The starting design was an antibody Fv, with heavy (HC) and light (LC) variable domains, set against an acidic helix and a neighbouring strand of a type II toxin-antitoxin system HicB family antitoxin from Francisella noatunensis. All structures were computed, and every effect on binding came from how a structure prediction model scored the interface, with nothing measured.

Target: MKFRYKLQKDTNDSFLVTFPDIPEACTVIEKLEDLNNEATDALISAFDFYIESNMEIPCYKGKSSDVIFLSTNIALKVLLHNEFISSNIKKVDVFLT

Starting design: VH: QVQLQQSGADLVRPGASVKLSCTASGFTITDYFMHWVKQRPEQGLEWIGRIYADNGDTKYAPKFQDKATLTADTSSNTAYLQLSSLTSEDTAVYYCGRGRIMLSWGQGTTLTVSS VL: DIVMTQSQKLMSTSVGDRVSITCKASQIISKFLAWYQQKPGQSPKPLIYLASKRHTGVPDRFTGSGSGTDFTLTINNVQSDDLADYFCLQNYSYPLTFGAGTKLELK

Folding the sequences together gives this model.
């Protein structure tokens, strides 16, 4: 499960990170090495809007190399959420501990 | 149902340290970034920092860099805020929240620093 | 750090009025702006995210608008239950920053 991102360098040597398929997510990073962690932060936070609204989370299936892969646990959570929405079954709290 | 249950009010002396807790139910804290916020009447709401419990990564507001330490215990599903070298300026209500959008908040913990 | 300015500290109103609370960012933050309501002794309650999207359960008389640096929370047909403090938050970049708040009180 992957999410494409775009980087835009600004005038103060930082990068705005946006996600074409997830407009609710953004972050600003100063170093490219922070990309994966900060993108994960932004994406996970934005998923709350989709989960709360019973909306399918858009996943990218194309061939771009500019993608973020989420951890296995988060990817499973997103997949199960989307499967419940796609089947018209009301979402259950399958991620309750 | 997502819930963030914070530790009870605390009264401490200047110079001490305190550790405030935020226990999550309805989700696993390793799946989210956990945030902490300080509130005082004259200073309003101030973001302290956040922690990603999955890898221990932290980020702090510059003002809190030498004051606050964020930790998490995944076995108890609990995030912690430790405040050191307490002064009257640390007297406040402290909130935990889930995610940078802050849609879920704990009930707050009142900390009083008094001599 | 991005400074969030709420120029009105206190606004007096009557039930049934329309009020607008403003928030200005010190730099462009696109639409990454949220609004919260807080009553005494309570934690902040989310109202609006992404400048204009209502959180679940928020009445449609609350609307958010703006993009870039200038944002507005509008409360139509003010109810007595709406008398509270209102804060903006930018979640564009770290450190996250809040406005100082606007208290809405009955005339």
């Amino acid at each position: 499960m992957k999410f494409r991102y775009k980087l835009q360098k600004d005038t103060n040597d930082s990068f705005l990170v946006t996600f074409p398929d997830i407009p609710e997510a953004c972050t600003v990073i100063e170093k490219l090495e922070d990309l994966n962690n900060e993108a994960t932060d932004a994406l996970i936070s934005a998923f709350d809007f989709y989960i709360e609204s019973n909306m399918e989370i858009p996943c990218y299936k194309g061939k771009s190399s500019d993608v973020i892969f989420l951890s296995t646990n988060i990817a499973l959570k997103v997949l199960l959420h989307n499967e419940f929405i796609s089947s018209n079954i009301k979402k259950v709290d399958v991620f309750l501990t | 149902q997502v819930q963030l249950q914070q530790s009870g009010a605390d009264l401490v002396r200047p110079g001490a340290s305190v550790k405030l807790s935020c226990t999550a139910s309805g989700f696993t804290i390793t799946d989210y970034f956990m945030h902490w916020v300080k509130q005082r009447p004259e200073q309003g709401l101030e973001w302290i920092g956040r922690i990603y419990a999955d890898n221990g990564d932290t980020k702090y507001a510059p003002k809190f860099q030498d004051k606050a330490t964020l930790t998490a215990d995944t076995s108890s599903n609990t995030a912690y805020l430790q405040l050191s070298s307490l002064t009257s300026e640390d007297t406040a209500v402290y909130y935990c929240g889930r995610g940078r959008i802050m849609l879920s908040w704990g009930q707050g913990t009142t900390l009083t620093v008094s001599s | 750090d991005i400074v969030m300015t709420q120029s009105q500290k206190l606004m007096s109103t009557s039930v049934g009025d329309r009020v607008s609370i403003t928030c200005k960012a010190s730099q462009i933050i696109s639409k990454f702006l949220a609004w919260y309501q807080q009553k005494p002794g309570q934690s902040p309650k989310p109202l609006i995210y992404l400048a204009s999207k209502r959180h679940t359960g928020v009445p449609d008389r609350f609307t958010g608008s703006g993009s870039g640096t200038d944002f507005t929370l509008t409360i139509n047909n003010v109810q007595s239950d709406d008398l509270a403090d209102y804060f903006c938050l930018q979640n564009y970049s770290y450190p996250l920053t809040f406005g100082a708040g606007t208290k809405l009180e009955l005339k």

Residues are numbered sequentially along each chain, and those without an HC or LC label belong to the target. Along the helix, HC R50, R100 and R98 formed salt bridges with E38, D41 and D48. HC Y32 rested on I44, HC F33 on D41, and HC L103 and LC Y49 on F49. HC N55 and D57 hydrogen-bonded to N37, and LC H55 and T56 to E52. On the strand side, LC F32 covered A25 and C26, while LC Y92 lay against L16 and V28.

The first variant, HC F33S/LC H55Y, was predicted to bind far worse than the start. The CDR-H1 phenylalanine had covered D41, and the CDR-L2 histidine had hydrogen-bonded to E52. Serine may have left a gap and tyrosine may have crowded the glutamate, but the model could not place the variant reliably, and neither edit was tested alone.

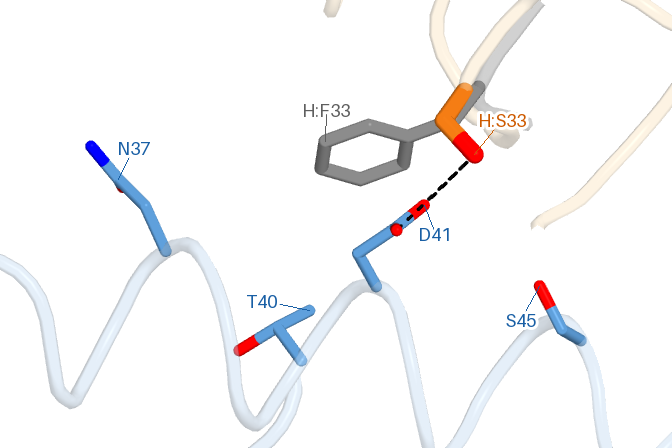
HC F33S near target N37, T40, D41 and S45, with the old side chain gray, the new one orange and target residues blue. Dashes in these pictures mark polar contacts in a single prediction; the description keeps to bonds found in a majority of the models.

LC F32Y/Y92D was far inferior by the score. In CDR-L1, LC Y32 kept the contacts with A25 and C26 and added hydrogen bonds to the backbone of C26 and A42. In CDR-L3, LC D92 only grazed T27 and V28, where tyrosine had covered L16 and V28. Trading a ring for a short, charged group on this nonpolar patch was the likelier cause, though the pair was not separated.

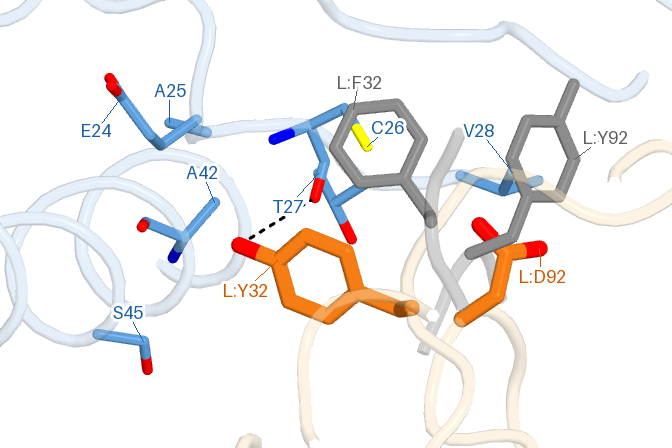
LC F32Y/Y92D with the target's E24 through V28, A42 and S45.

HC Y52S/LC Y49R was also predicted to be very harmful. HC Y52, in CDR-H2, had only skimmed N37, T40 and I44, while the framework residue LC Y49 had leaned on F49. Arginine may have been a poor partner for that ring, or the smaller serine may have unsettled its loop. With no dependable pose, the contacts could not settle which.

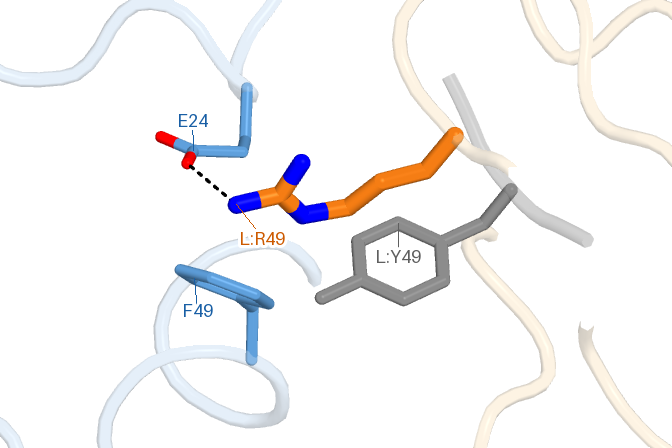
LC Y49R beside target E24 and F49.

HC R100Y scored far below the starting design. This CDR-H3 arginine had paired with D41, hydrogen-bonded to T27 and reached S45 through a backbone hydrogen bond, tying helix to strand. Tyrosine offered bulk without positive charge, and the variant found no convincing placement.

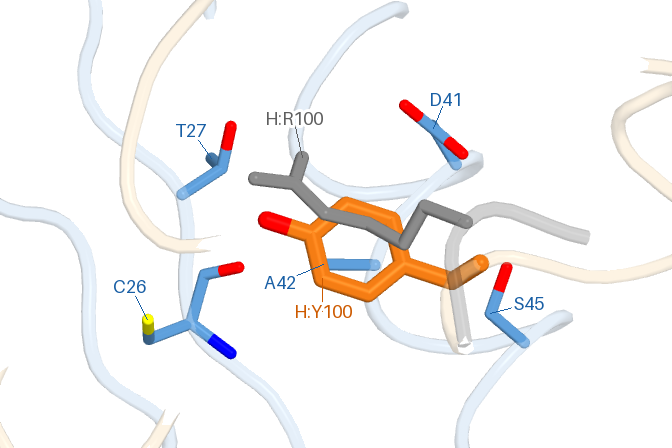
HC R100Y laid onto the earlier design's pose, with target C26, T27, D41, A42 and S45.

For HC R100D, predicted binding was again far worse. Aspartate was much shorter and put a negative charge where arginine had met D41, and the pose was once more uncertain. Since both an aromatic and an acid fared badly as single edits, the site probably depended on arginine's reach and positive charge.

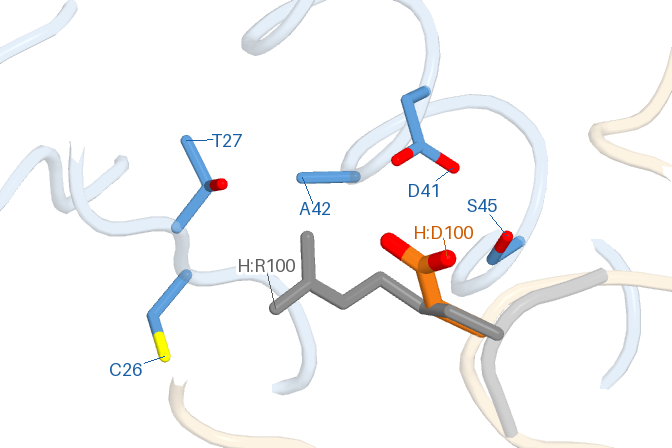
HC R100D overlaid on the earlier design's pose, among target C26, T27, D41, A42 and S45.

HC F33Q/M102R was superior by the score and became the running best. HC Q33 stayed against D41 and added hydrogen bonds to N37 and E38. In CDR-H3, methionine had made no lasting contact, whereas HC R102 lay along S45 and formed a salt bridge with E52. Another cation plausibly suited this acidic helix, but the edits came together and the pose shifted as well. In the new arrangement, LC Y49 drew away from F49, and LC Y92 hydrogen-bonded to D10 and N12.

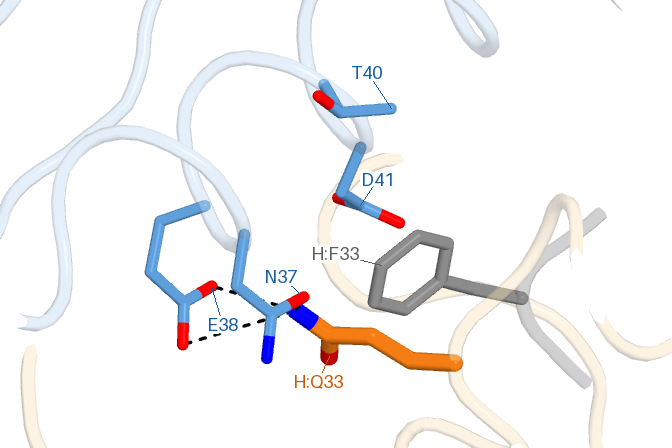
HC F33Q with target N37, E38, T40 and D41.

Against this running best, HC G99D/R102K was predicted to bind much worse. HC G99 had sat just within reach of D41, so aspartate there brought like charges together. HC K102 still touched S45 but paired with D48 instead of E52. Repulsion, the loss of glycine's flexibility in CDR-H3 and the displaced salt bridge could each have contributed.

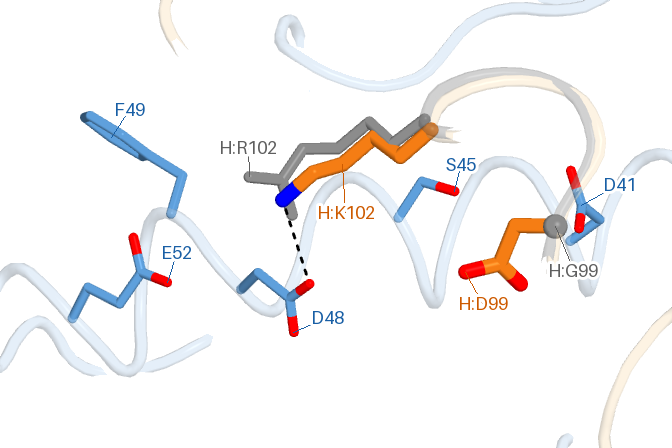
HC G99D/R102K along target D41, S45, D48, F49 and E52.

LC Y92F was predicted to be harmful. Phenylalanine kept the ring against V28 but could not make tyrosine's hydrogen bonds to D10 and N12. Because the edit removed only the hydroxyl, it suggested that those polar contacts mattered in addition to the packing.

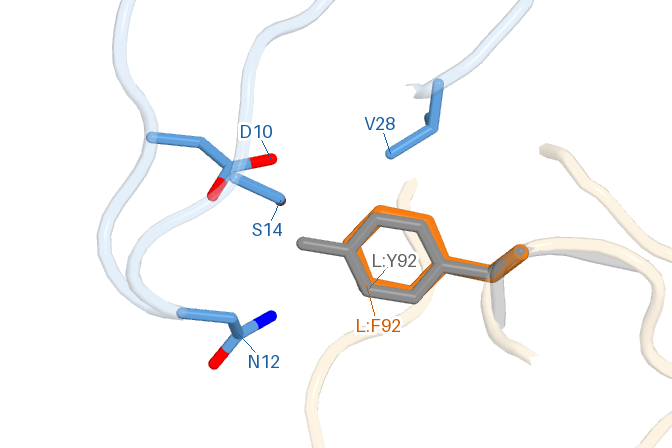
LC Y92F near target D10, N12, S14 and V28.

HC K59R/LC L50I scored about level with the running best and was not kept. At HC 59, in CDR-H2, the salt bridge moved from D34 to E30. At LC 50, in CDR-L2, isoleucine only brushed C26, where leucine had sat snugly. HC R50 also lost its bridge to E38. With several acids nearby, this edge of the site seemed able to exchange charged partners at little net cost.

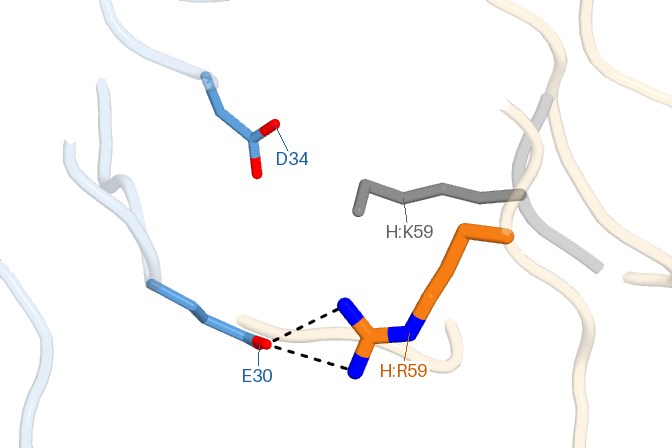
HC K59R with target E30 and D34.

The framework edit LC Y49L was predicted to be harmless but brought no gain. Tyrosine had by now only a glancing contact with E24 and F49, and leucine settled against F49. Small gains and losses elsewhere accompanied that nonpolar contact, and the running best stood.

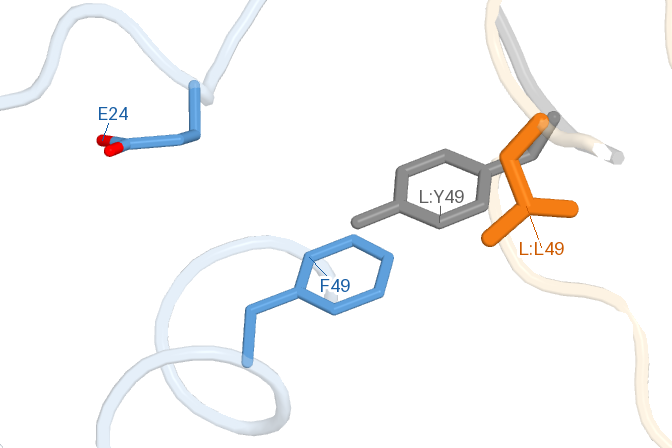
LC Y49L next to target E24 and F49.

HC D31T/Y32W left predicted binding essentially unchanged, and it was set aside. Both positions lay in CDR-H1. Threonine touched I74 as aspartate had. Tryptophan gave up tyrosine's hydrogen bonds to D48 and K77 but spread across I44, S45 and D48, so broader packing may have offset the lost polar contacts.

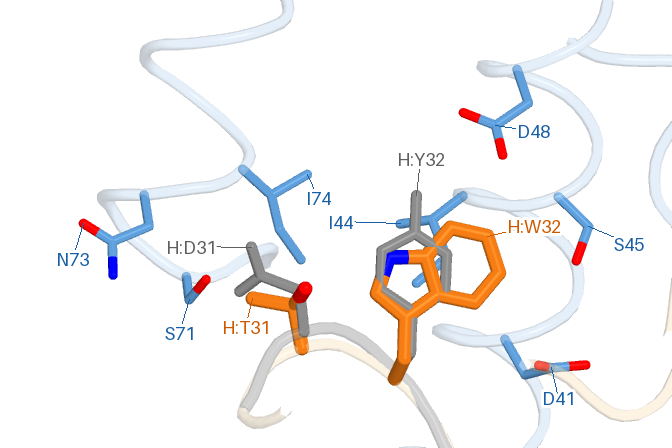
HC D31T/Y32W with target D41, I44, S45, D48, S71, N73 and I74.

HC R102G/LC Y92S was inferior by a wide margin in the score. Glycine gave up the contact with S45 and the salt bridge to E52. Serine lost the hydrogen bonds to D10 and N12 and scarcely reached V28, and the pose moved. The smaller edit LC Y92F had already been costly, so the drop could not be assigned to the arginine's removal alone.

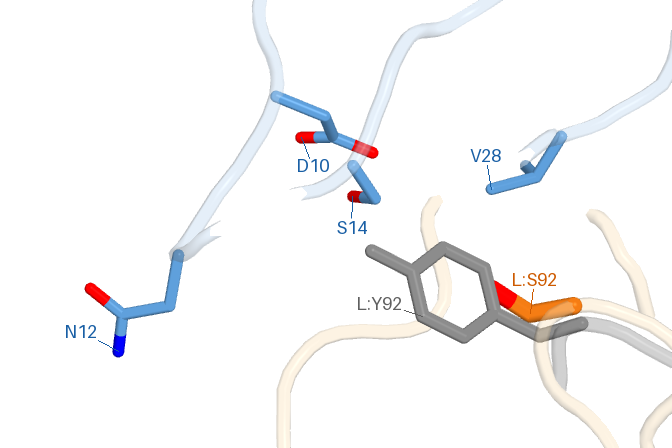
LC Y92S facing target D10, N12, S14 and V28.

HC D54Y was predicted to be helpful and was carried forward as the running best. Neither residue at this CDR-H2 position held a persistent contact with the target, so direct contacts did not explain the gain. Removing a negative charge near an acidic surface may have helped, as may a small adjustment of the loops. Elsewhere, HC D31 gained a hydrogen bond to S71 and HC I101 returned to S45, while the bonds from HC Y32 to D48 and from HC R100 to T27 dropped out.

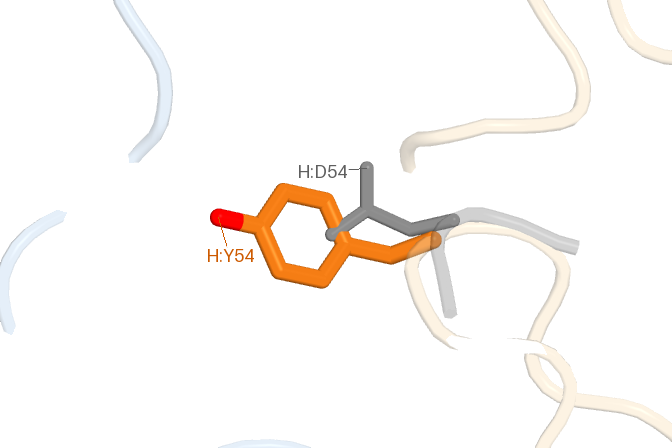
HC D54Y, with no target residue close enough to be drawn.

With HC R98N/R102I, the design was predicted to bind far worse. These CDR-H3 arginines had formed salt bridges with D48 and E52, and neither neutral replacement stayed in contact with the target. HC K59 also lost its pairing with D34. The result was consistent with a need for positive charge at this end of the helix, without showing which arginine mattered more.

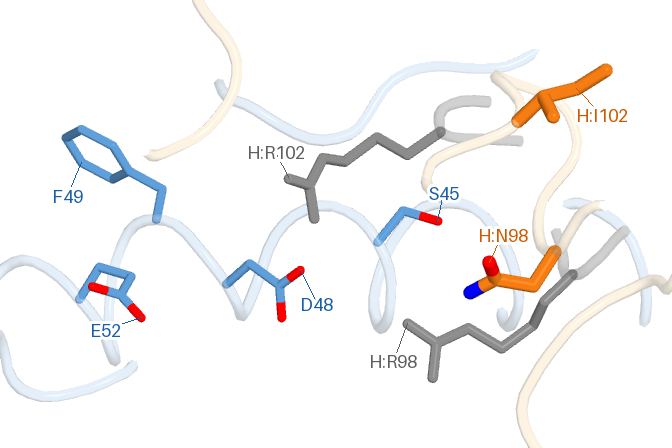
HC R98N/R102I opposite target S45, D48, F49 and E52.

HC G26E/Y32V, both in CDR-H1, made no appreciable difference to the score and was dropped. Glycine had been clear of the target, and glutamate came only to the fringe of K77. Valine kept tyrosine's contact with I44. Together with the earlier tryptophan, this suggested that HC 32 accepted nonpolar side chains of quite different sizes, provided they met I44.

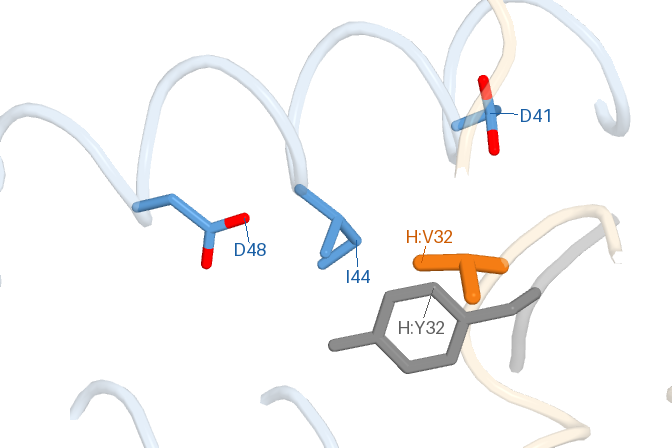
HC Y32V with target D41, I44 and D48.

HC I101R/LC I28V was predicted to be neutral, leaving the running best in place. In CDR-H3, arginine retained the backbone hydrogen bond to D41 and lay against A42 and S45, where isoleucine had touched T27 and S45. It found no salt bridge, which may be why the extra charge brought no benefit. In CDR-L1, valine preserved the backbone hydrogen bond to N12, as expected for a contact that did not use the side chain.

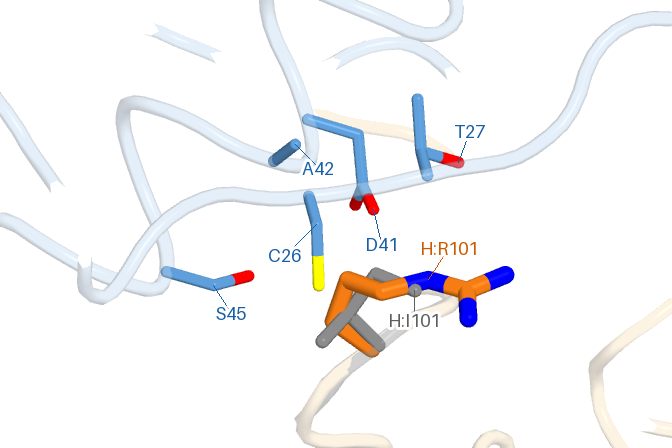
HC I101R among target C26, T27, D41, A42 and S45.

HC F27W/Q33F was predicted to bind better and became the running best. Neither ring at HC 27 made a sustained target contact, so any effect there was probably indirect, through the shape of CDR-H1. The restored HC F33 lost glutamine's hydrogen bonds to N37 and E38 but lay across N37, E38 and D41, with a backbone hydrogen bond to D41. HC Y32 regained its bonds to D48 and K77. Neither edit could be credited alone, although the result suggested that glutamine had not been essential to the earlier gain.

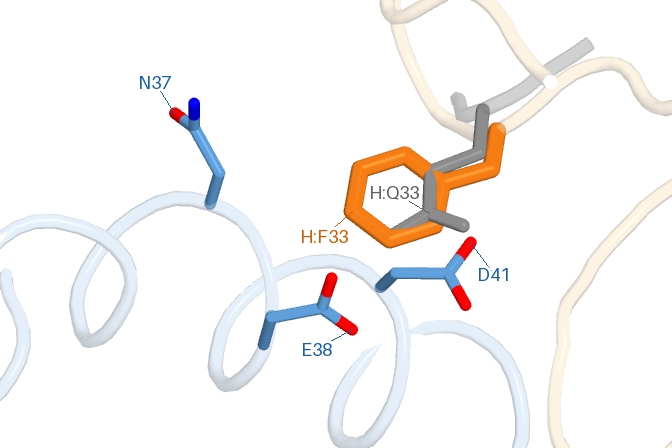
HC Q33F against target N37, E38 and D41.

That variant was the best overall. It differed from the start by HC F27W/D54Y/M102R, had a confidently modelled interface and was predicted to bind far better. In its pose, HC Y54 touched S71, and HC R100 paired with E38 while hydrogen-bonding through backbone atoms to V28 and D41.

Final design: VH: QVQLQQSGADLVRPGASVKLSCTASGWTITDYFMHWVKQRPEQGLEWIGRIYAYNGDTKYAPKFQDKATLTADTSSNTAYLQLSSLTSEDTAVYYCGRGRIRLSWGQGTTLTVSS VL: DIVMTQSQKLMSTSVGDRVSITCKASQIISKFLAWYQQKPGQSPKPLIYLASKRHTGVPDRFTGSGSGTDFTLTINNVQSDDLADYFCLQNYSYPLTFGAGTKLELK

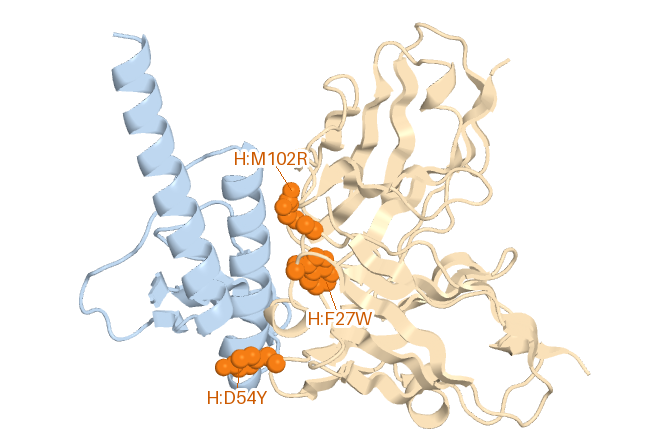
The whole final complex, with the target pale blue, the binder pale orange and the side chains that differ from the start as orange spheres.

For this target, the predictions favored long, positively charged side chains that reached the acids of the helix. HC R100, near E38 and D41, had the most direct support, while the evidence for HC R98 at D48 and HC R102 at E52 came from paired edits. They also favored tyrosine at LC 92, with its ring on V28 and its hydroxyl toward D10 and N12. The best design had phenylalanine at HC 33 over N37, E38 and D41, and an uncharged aromatic in place of the acid at HC 54. HC 32 appeared to need only nonpolar contact with I44, and HC 31, 59 and 101 and LC 28, 49 and 50 tolerated some substitutions without gain. The predictions argued against placing acids beside D41, stripping arginines from CDR-H3, and shrinking LC Y92 or removing its hydroxyl.